A binder for this site on the flagellar hook-basal body protein FliE, from Proteinivoraceae, faced a mixed chemical problem. The site lies on helices where acidic and amide side chains, which need polar partners when buried, sit among hydrophobic ones that need close packing. Every structure and binding outcome here came from computation rather than experiment.

The target sequence was: MIERIGANLNLTQRQGTTTNNKGFGYYLQNALKEVNRLEKEADNLTKKLAAGENVDLHDVMIATEKANIALQLTVQVRNKAVEAYNEIMRMQV

The starting binder, a nanobody numbered sequentially along its chain, was: EVQLVESGGGLVQTGDSLRLSCAASGSTSIIYSMAWFRQAPGKQRELVARVNFRGFVVYADFAKVRFTISRDTAKQTVYLQMSSLRPEDTAVYYCAVNLGARYYWGQGTQVTVSS

Predicted structure:
């Protein structure tokens, strides 16, 4: 079964799924895109603060916290997927 | 509890260098960013530099030539290398860390630059 996502996990399945299935890698990629978007927003506000522009430190902190939360959730999801993959590979022996 | 331990401040002369450090400890999630702020007497606290989890750095205009922020992820420590110090750099320097859903602030370390 072939997903259109990262090749390093393409061979975890012994039997296939459907052709148009949005697998885990698709959702992980979208989560990483959201982290990048929030990171850019936080960095842009930080740059304005650093340049002495009239940006409230509170708003910079909120934007940074949003990006941080998104990152932590994405990492937890990825870690659970790696654990599940390793369990499947162990069972194939 | 997150604890921030700052060190490296002190009294120096114009033209000298100092290296500040801030170590984060405690039961915590991934540290998203670490930063240095400073506050001179009678002035508002201002950003000096910030580094995020990818290593991207933002500097205040006054800092970008003379100061370097760096991070040791294994030690959860942020550094500020300050060169060519001027009397205008005299301030309390604060470490700030974003982790979990919150910002945490250090107690501050005094940097005094004499003529």
């Amino acid at each position: 079964m072939i997903e259109r996502i990262g090749a390093n996990l393409n061979l975890t399945q012994r039997q296939g799924t459907t052709t148009n299935n949005k697998g885990f890698g698709y959702y992980l990629q979208n989560a990483l895109k959201e982290v990048n978007r929030l990171e850019k927003e936080a960095d842009n506000l930080t740059k304005k603060l650093a340049a002495g522009e009239n940006v409230d430190l509170h708003d910079v902190m909120i934007a940074t916290e949003k990006a941080n939360i998104a990152l932590q959730l994405t990492v937890q999801v990825r870690n659970k997927a790696v654990e599940a993959y390793n369990e499947i590979m162990r069972m194939q022996v | 509890e997150v604890q921030l331990v700052e060190s490296g401040g002190g009294l120096v002369q114009t033209g000298d260098s100092l290296r500040l450090s801030c170590a984060a400890s405690g039961s915590t999630s991934i540290i998203y960013s670490m930063a240095w702020f400073r506050q001179a007497p009678g002035k508002q606290r201002e950003l000096v530099a910030r580094v995020n989890f990818r290593g991207f750095v933002v500097y205040a205009d006054f800092a970008k030539v003379r100061f370097t922020i760096s991070r040791d992820t294994a030690k959860q420590t942020v550094y500020l290398q300050m060169s060519s110090l001027r009397p205008e750099d005299t301030a309390v320097y604060y470490c700030a860390v974003n982790l979990g859903a919150r910002y945490y602030w250090g107690q501050g370390t005094q940097v005094t630059v004499s003529s």

Its three binding loops, CDR1 to CDR3, met the helices with help from the framework. Each design was made from the best so far, called the parent.

The first design combined N98Y and R102K in CDR3. Asn98 had packed against the target's Thr64 and Asn68 and hydrogen-bonded to the latter, while Arg102 grazed its Glu65. With these changes, predicted binding came out weaker than the parent's, and they were dropped. No reliable pose emerged. Tyrosine may have been too bulky for the amide's place, but the changes were not tested apart.

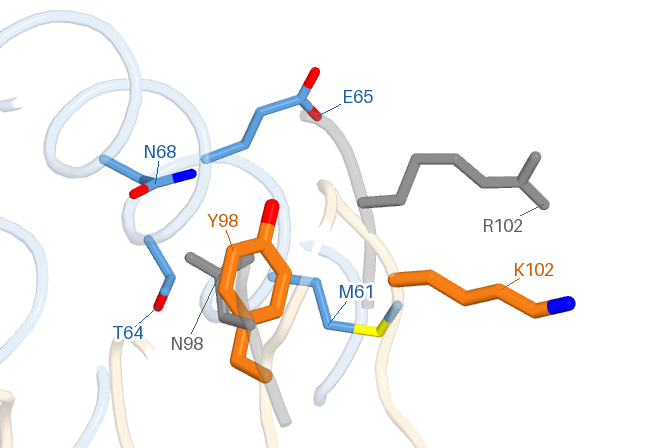
N98Y and R102K are shown near target Thr64, Glu65 and Asn68, with old side chains gray, new ones orange and target residues blue. Here and below, any dashes link polar atoms that lie close in one sampled model; the description keeps to bonds found in a majority of the models.

Next came V58I and R102S. Val58, in CDR2, had rested on the target's Thr46 and Lys47, and Arg102 had brushed its Glu65. Given this pair, binding was expected to improve, and the design became the parent. Ile58 also reached target Asp43, Ser102 had no lasting contact, and framework Trp105 met target Met61, although the binder's Arg50 and Asn98 lost hydrogen bonds. Isoleucine's extra carbon may have filled space, but either change could have been responsible.

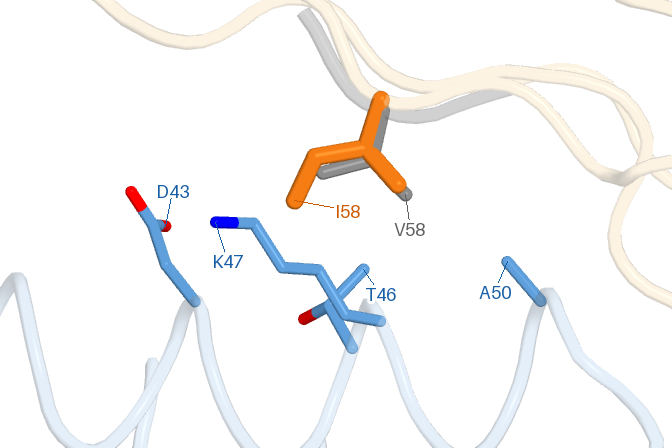
V58I is shown with target Asp43, Thr46 and Lys47.

Y32T and G100Y followed. Tyr32, in CDR1, had lain across the target's Thr64, Ala67, Asn68 and Leu71, and the backbone of Gly100, in CDR3, had hydrogen-bonded to that Asn68. The pair was predicted to render the binder far less potent, with no dependable pose. Losing a broad ring, crowding the glycine's position, or both could explain this.

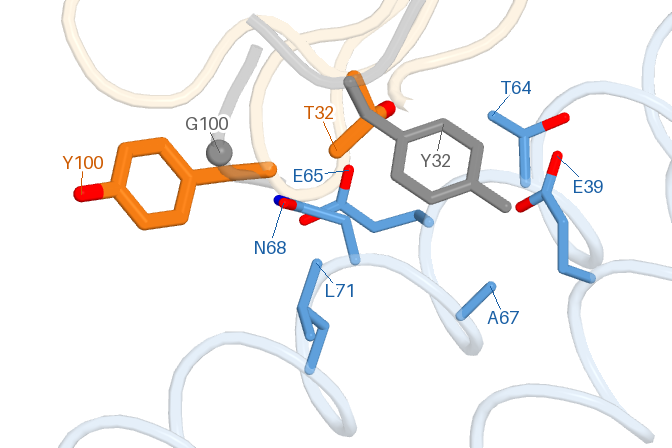
Y32T and G100Y are shown with target Thr64, Ala67, Asn68 and Leu71.

F53V and Y103F altered two aromatic residues. Phe53, in CDR2, had leaned on the target's Glu39 and Leu71, and Tyr103, in CDR3, on its Met61. The variant was computed to reduce affinity greatly and could not be placed reliably. The missing ring at 53 or the missing hydroxyl at 103 may have mattered.

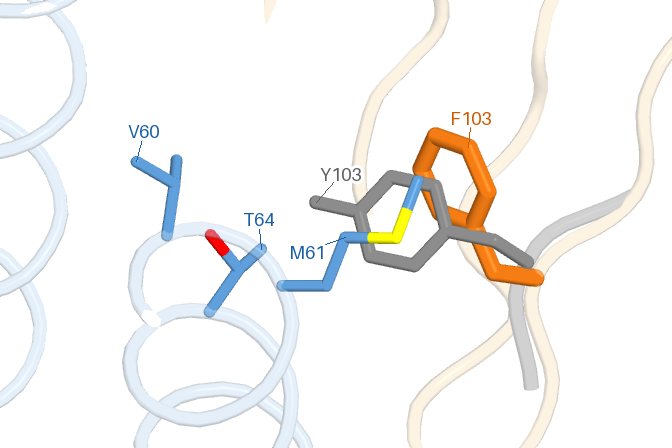
Y103F is laid onto the parent's pose beside target Val60, Met61 and Thr64.

R50G and I58L both lay in CDR2. Arg50 had formed a salt bridge with the target's Asp43, and Ile58 had covered its Asp43, Thr46 and Lys47. In predicted binding, the pair made the design far inferior to the parent, and its pose was uncertain. Glycine cannot pair with an acid, though the cost of that loss was not isolated.

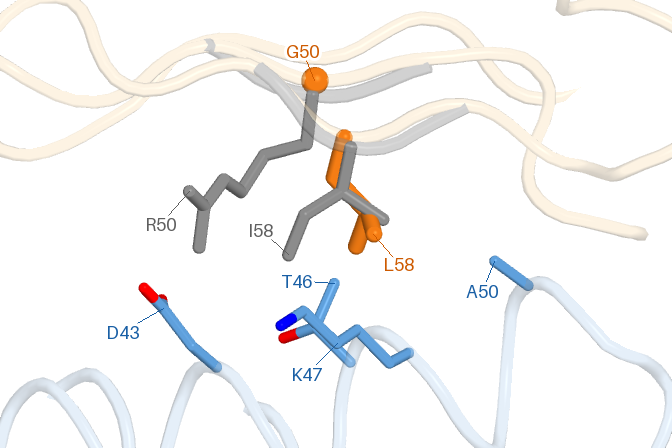
R50G and I58L are laid onto the parent's pose near target Asp43, Thr46 and Lys47.

I58L was then modelled alone, at that same target patch, and appeared to impair binding severely. Again no clear pose resulted, so this change could have sufficed for the previous outcome. Leucine matches isoleucine in size but branches farther from the backbone, which suggests that the position favored the beta-branched shape shared by isoleucine and valine.

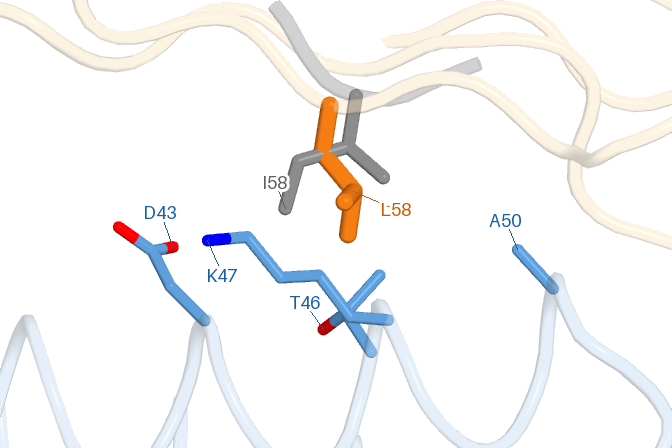
I58L is shown with target Asp43, Thr46, Lys47 and Ala50.

S29D changed a CDR1 serine that had no steady partner on the target. With it, predicted binding came out stronger, and the change was kept. Asp29 only brushed target Gln72, while binder Asn98 gained packing against target Asn68 and binder Trp105 left target Met61. These small shifts did not clearly explain the gain.

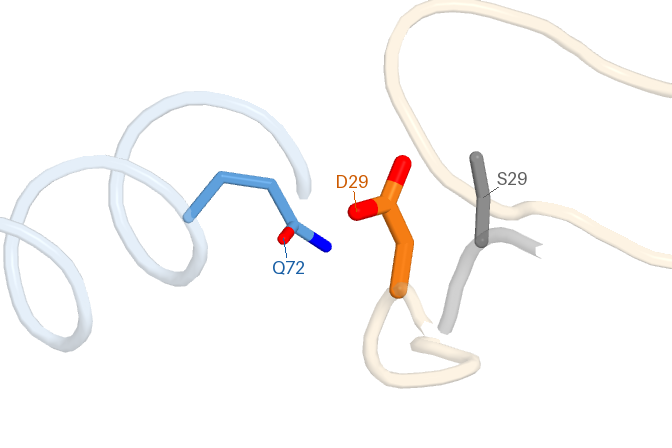
S29D is shown beside target Gln72.

R54Y replaced a CDR2 arginine that had hydrogen-bonded to the target's Asn36 and lain against its Glu39 in a salt bridge. Given tyrosine, binding was expected to be greatly diminished, and no trustworthy pose was found. A neutral ring presumably could not replace a positive charge beside the acid.

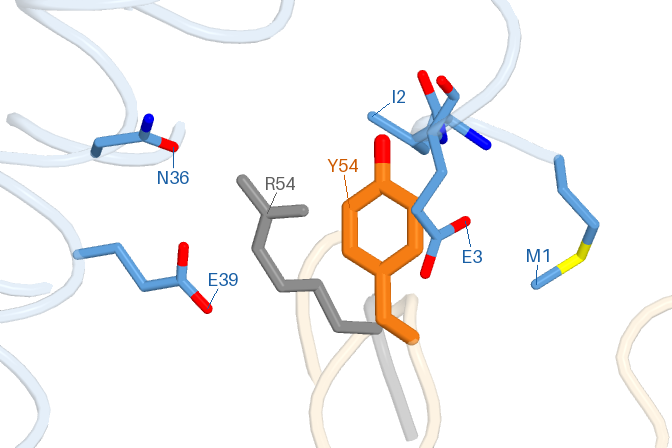
R54Y is laid onto the parent's pose near target Asn36 and Glu39.

I30K came with A101R. Ile30, in CDR1, had touched the target's Val75 and bonded through its backbone to target Gln72, while Ala101, in CDR3, skimmed target Glu65 and Asn68. The changes were predicted to leave the binder much less potent, without a settled pose. Either long, charged side chain may have fitted poorly where a nonpolar one had been.

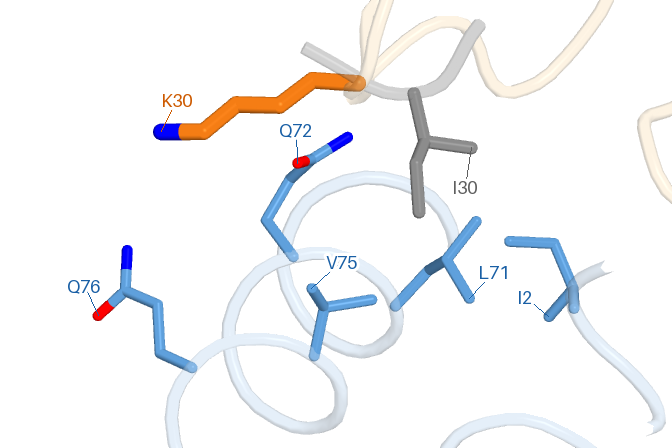
I30K is laid onto the parent's pose near target Leu71, Gln72 and Val75.

N52D altered a CDR2 asparagine that had hydrogen-bonded to the target's Glu39. The computed effect was a large loss of affinity, with no reliable placement. Aspartate has nearly the same shape, so the likely cause was exchanging a hydrogen-bond donor for a negative charge facing another.

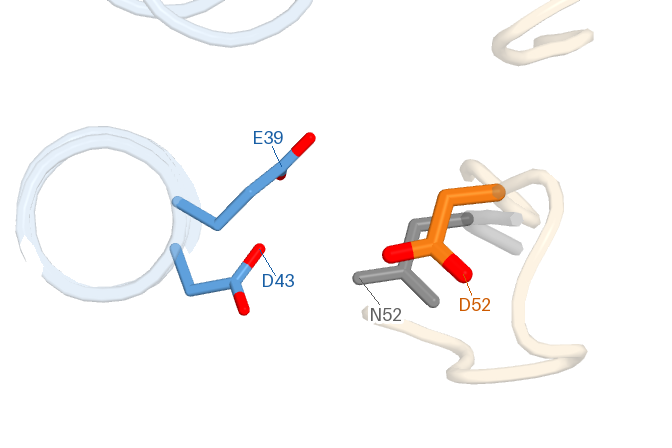
N52D is shown with target Glu39 and Asp43.

F53I exchanged the ring lying against the target's Glu39 and Leu71 for a branched aliphatic group. In modelled binding, this made the design far inferior to the parent. Its pose was unresolved, and this parent may have depended on the ring's packing.

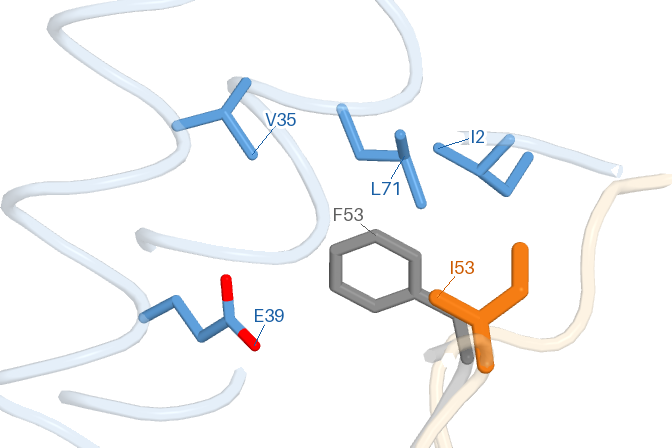
F53I is laid onto the parent's pose near target Val35, Glu39 and Leu71.

F53S and Y103D put small polar groups in place of that same ring and the tyrosine on target Met61. Modelled together, they appeared to impair binding severely, leaving no convincing pose. Lost hydrophobic packing at either position was a plausible cause.

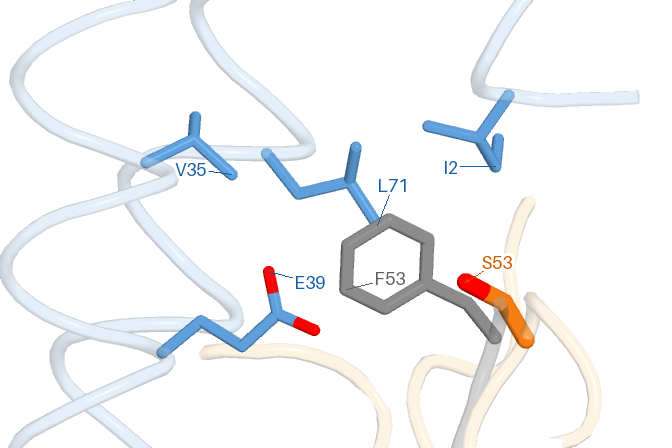
F53S is laid onto the parent's pose near target Val35, Glu39 and Leu71.

Y103W enlarged the aromatic residue resting on the target's Met61. With it, predicted binding came out stronger, and this design became the parent. Trp103 spread over target Met61, Thr64 and Glu65 and hydrogen-bonded to the Met61 backbone, so the indole probably helped by offering both a wider face and an NH donor. Elsewhere the binder gained packing on target Thr46, Leu57 and Ile69, but its Ile30 lost the Gln72 bond and Val75 contact, and its Asp61 lost a backbone bond to target Ala50.

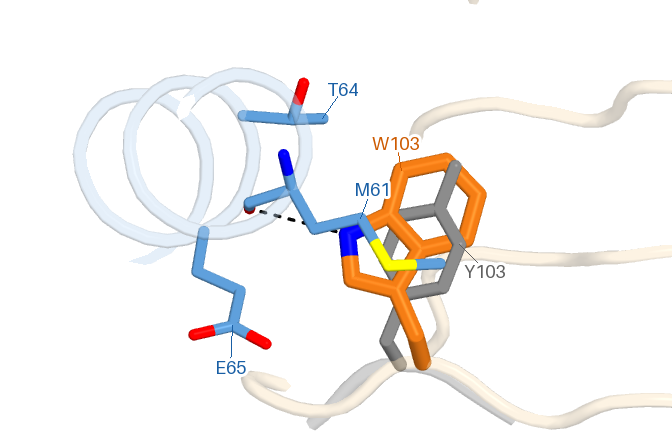
Y103W is shown with target Met61, Thr64 and Glu65.

F53I was tried again on this parent, where Phe53 still met the target's Glu39 and Leu71. Binding was expected to be essentially unaltered, and the parent stayed. Ile53 only grazed Leu71, while binder Tyr32 gained a hydrogen bond to Glu39. The same change had been very costly before Y103W, which suggests that firmer anchoring by CDR3 made the ring dispensable.

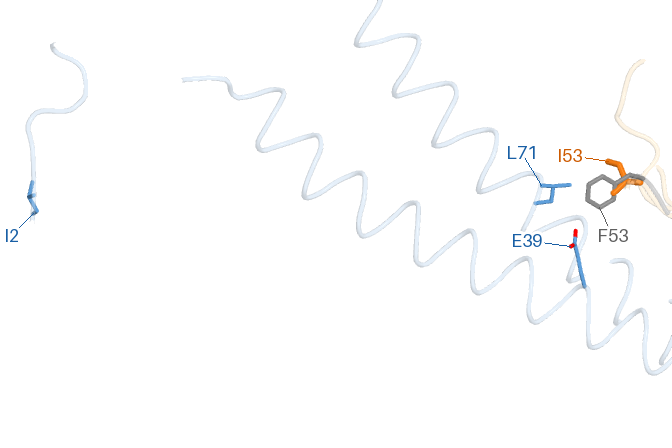
F53I is shown with target Ile2, Glu39 and Leu71.

F53I was then paired with L99A, replacing the same ring and shortening a CDR3 leucine that had no stable target contact. In predicted binding, the pair made the design superior to the parent, and both were carried forward. Ile53 packed against target Leu71, Ala99 lightly touched target Asn68, and the binder's Asp29 and Ile30 gained hydrogen bonds to target Gln72 and Asn68, respectively. Since F53I alone had been neutral, L99A apparently made the difference, perhaps by letting the loops settle closer.

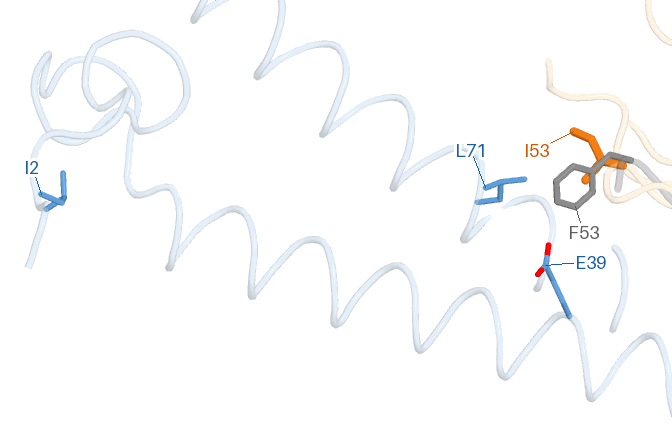
F53I is shown near target Glu39 and Leu71.

S102V and W103G changed neighbors in CDR3. Ser102 had skimmed the target's Glu65, and Trp103 had covered its Met61, Thor64 and Glu65. When modelled, the pair appeared to impair binding greatly and gave no dependable pose. Removing the indole was the likelier cause, although valine was not tested alone.

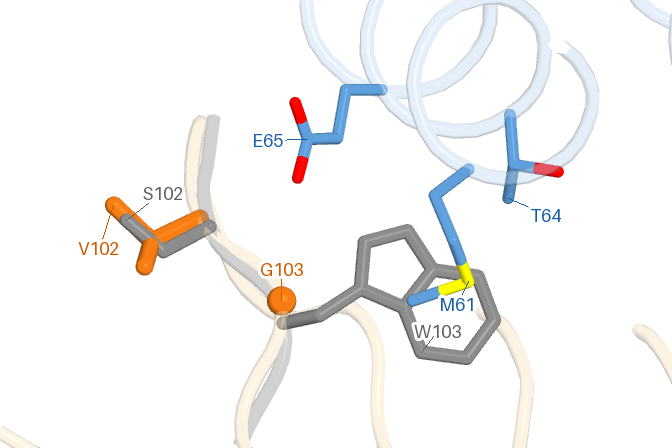
S102V and W103G are shown with target Met61, Thor64 and Glu65.

F56W enlarged a CDR2 ring that had lain on the target's Asp43 and Lys47. With it, predicted binding came out about equal to the parent's, and it was not kept. Trp56 lay on target Glu39 and Asp43, and binder Arg54 gained packing on Glu39, but binder Ile53 lost its packing on target Leu71. The gains and losses may have cancelled.

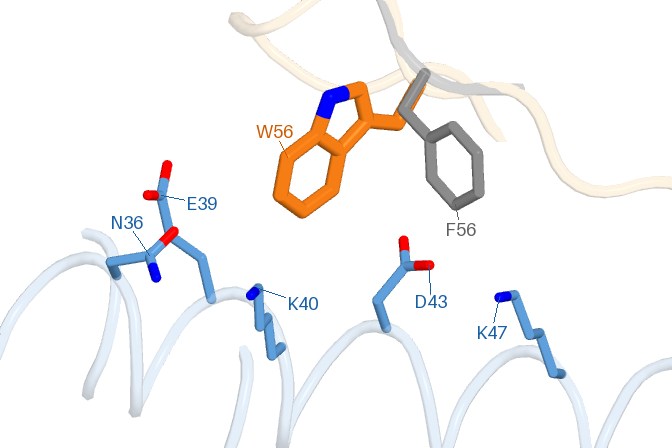
F56W is shown with target Glu39, Asp43 and Lys47.

G100V added a side chain to the glycine whose backbone bonded to the target's Asn68. Given valine, binding was expected to be diminished. That bond survived and Val100 reached target Gln72, but binder Asp29 lost its hold on Gln72, and binder Ile30 its backbone bond to Asn68. The added bulk seemingly displaced CDR1.

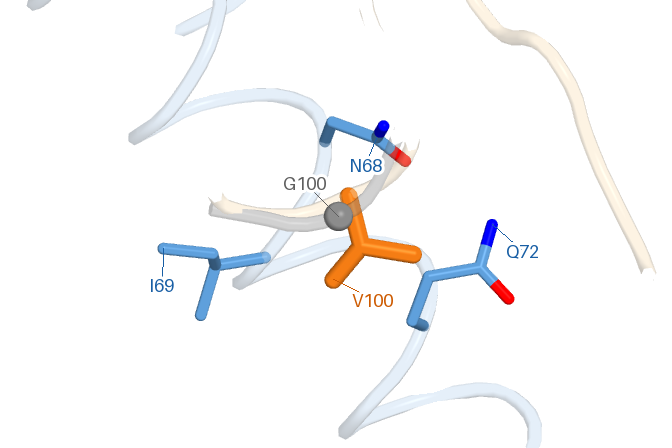
G100V is shown with target Asn68, Ile69 and Gln72.

The best design overall carried S29D, F53I, V58I, L99A, R102S and Y103W. It was predicted to bind far better than the start, with a confidently modelled interface.

Its sequence was: EVQLVESGGGLVQTGDSLRLSCAASGSTDIIYSMAWFRQAPGKQRELVARVNIRGFVIYADFAKVRFTISRDTAKQTVYLQMSSLRPEDTAVYYCAVNAGASWYWGQGTQVTVSS

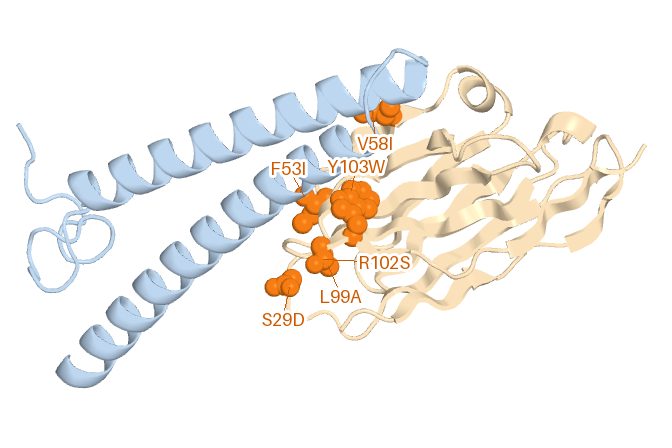
The final complex is shown with the target pale blue, the binder pale orange and side chains that differ from the start as orange spheres.

Against the target's acidic Glu39 and Asp43, the predictions favored arginines at binder positions 54 and 50, a neutral amide at 52, and beta-branched isoleucine at 58. Around the target's Met61, they favored tryptophan at binder position 103, after which 53 could be isoleucine as well as phenylalanine. Around the target's Asn68 and Gln72, they favored a binder with Asp29, Ile30, Tyr32 and Asn98 supplying hydrogen bonds and packing, and with small residues at 99 and 100. They disfavored an acid at 52, tyrosine at 54, leucine at 58 and bulk at 100. On the less certain evidence of paired changes, they also disfavored removing the rings at 32 and 103 or adding positive charges at 30 and 101.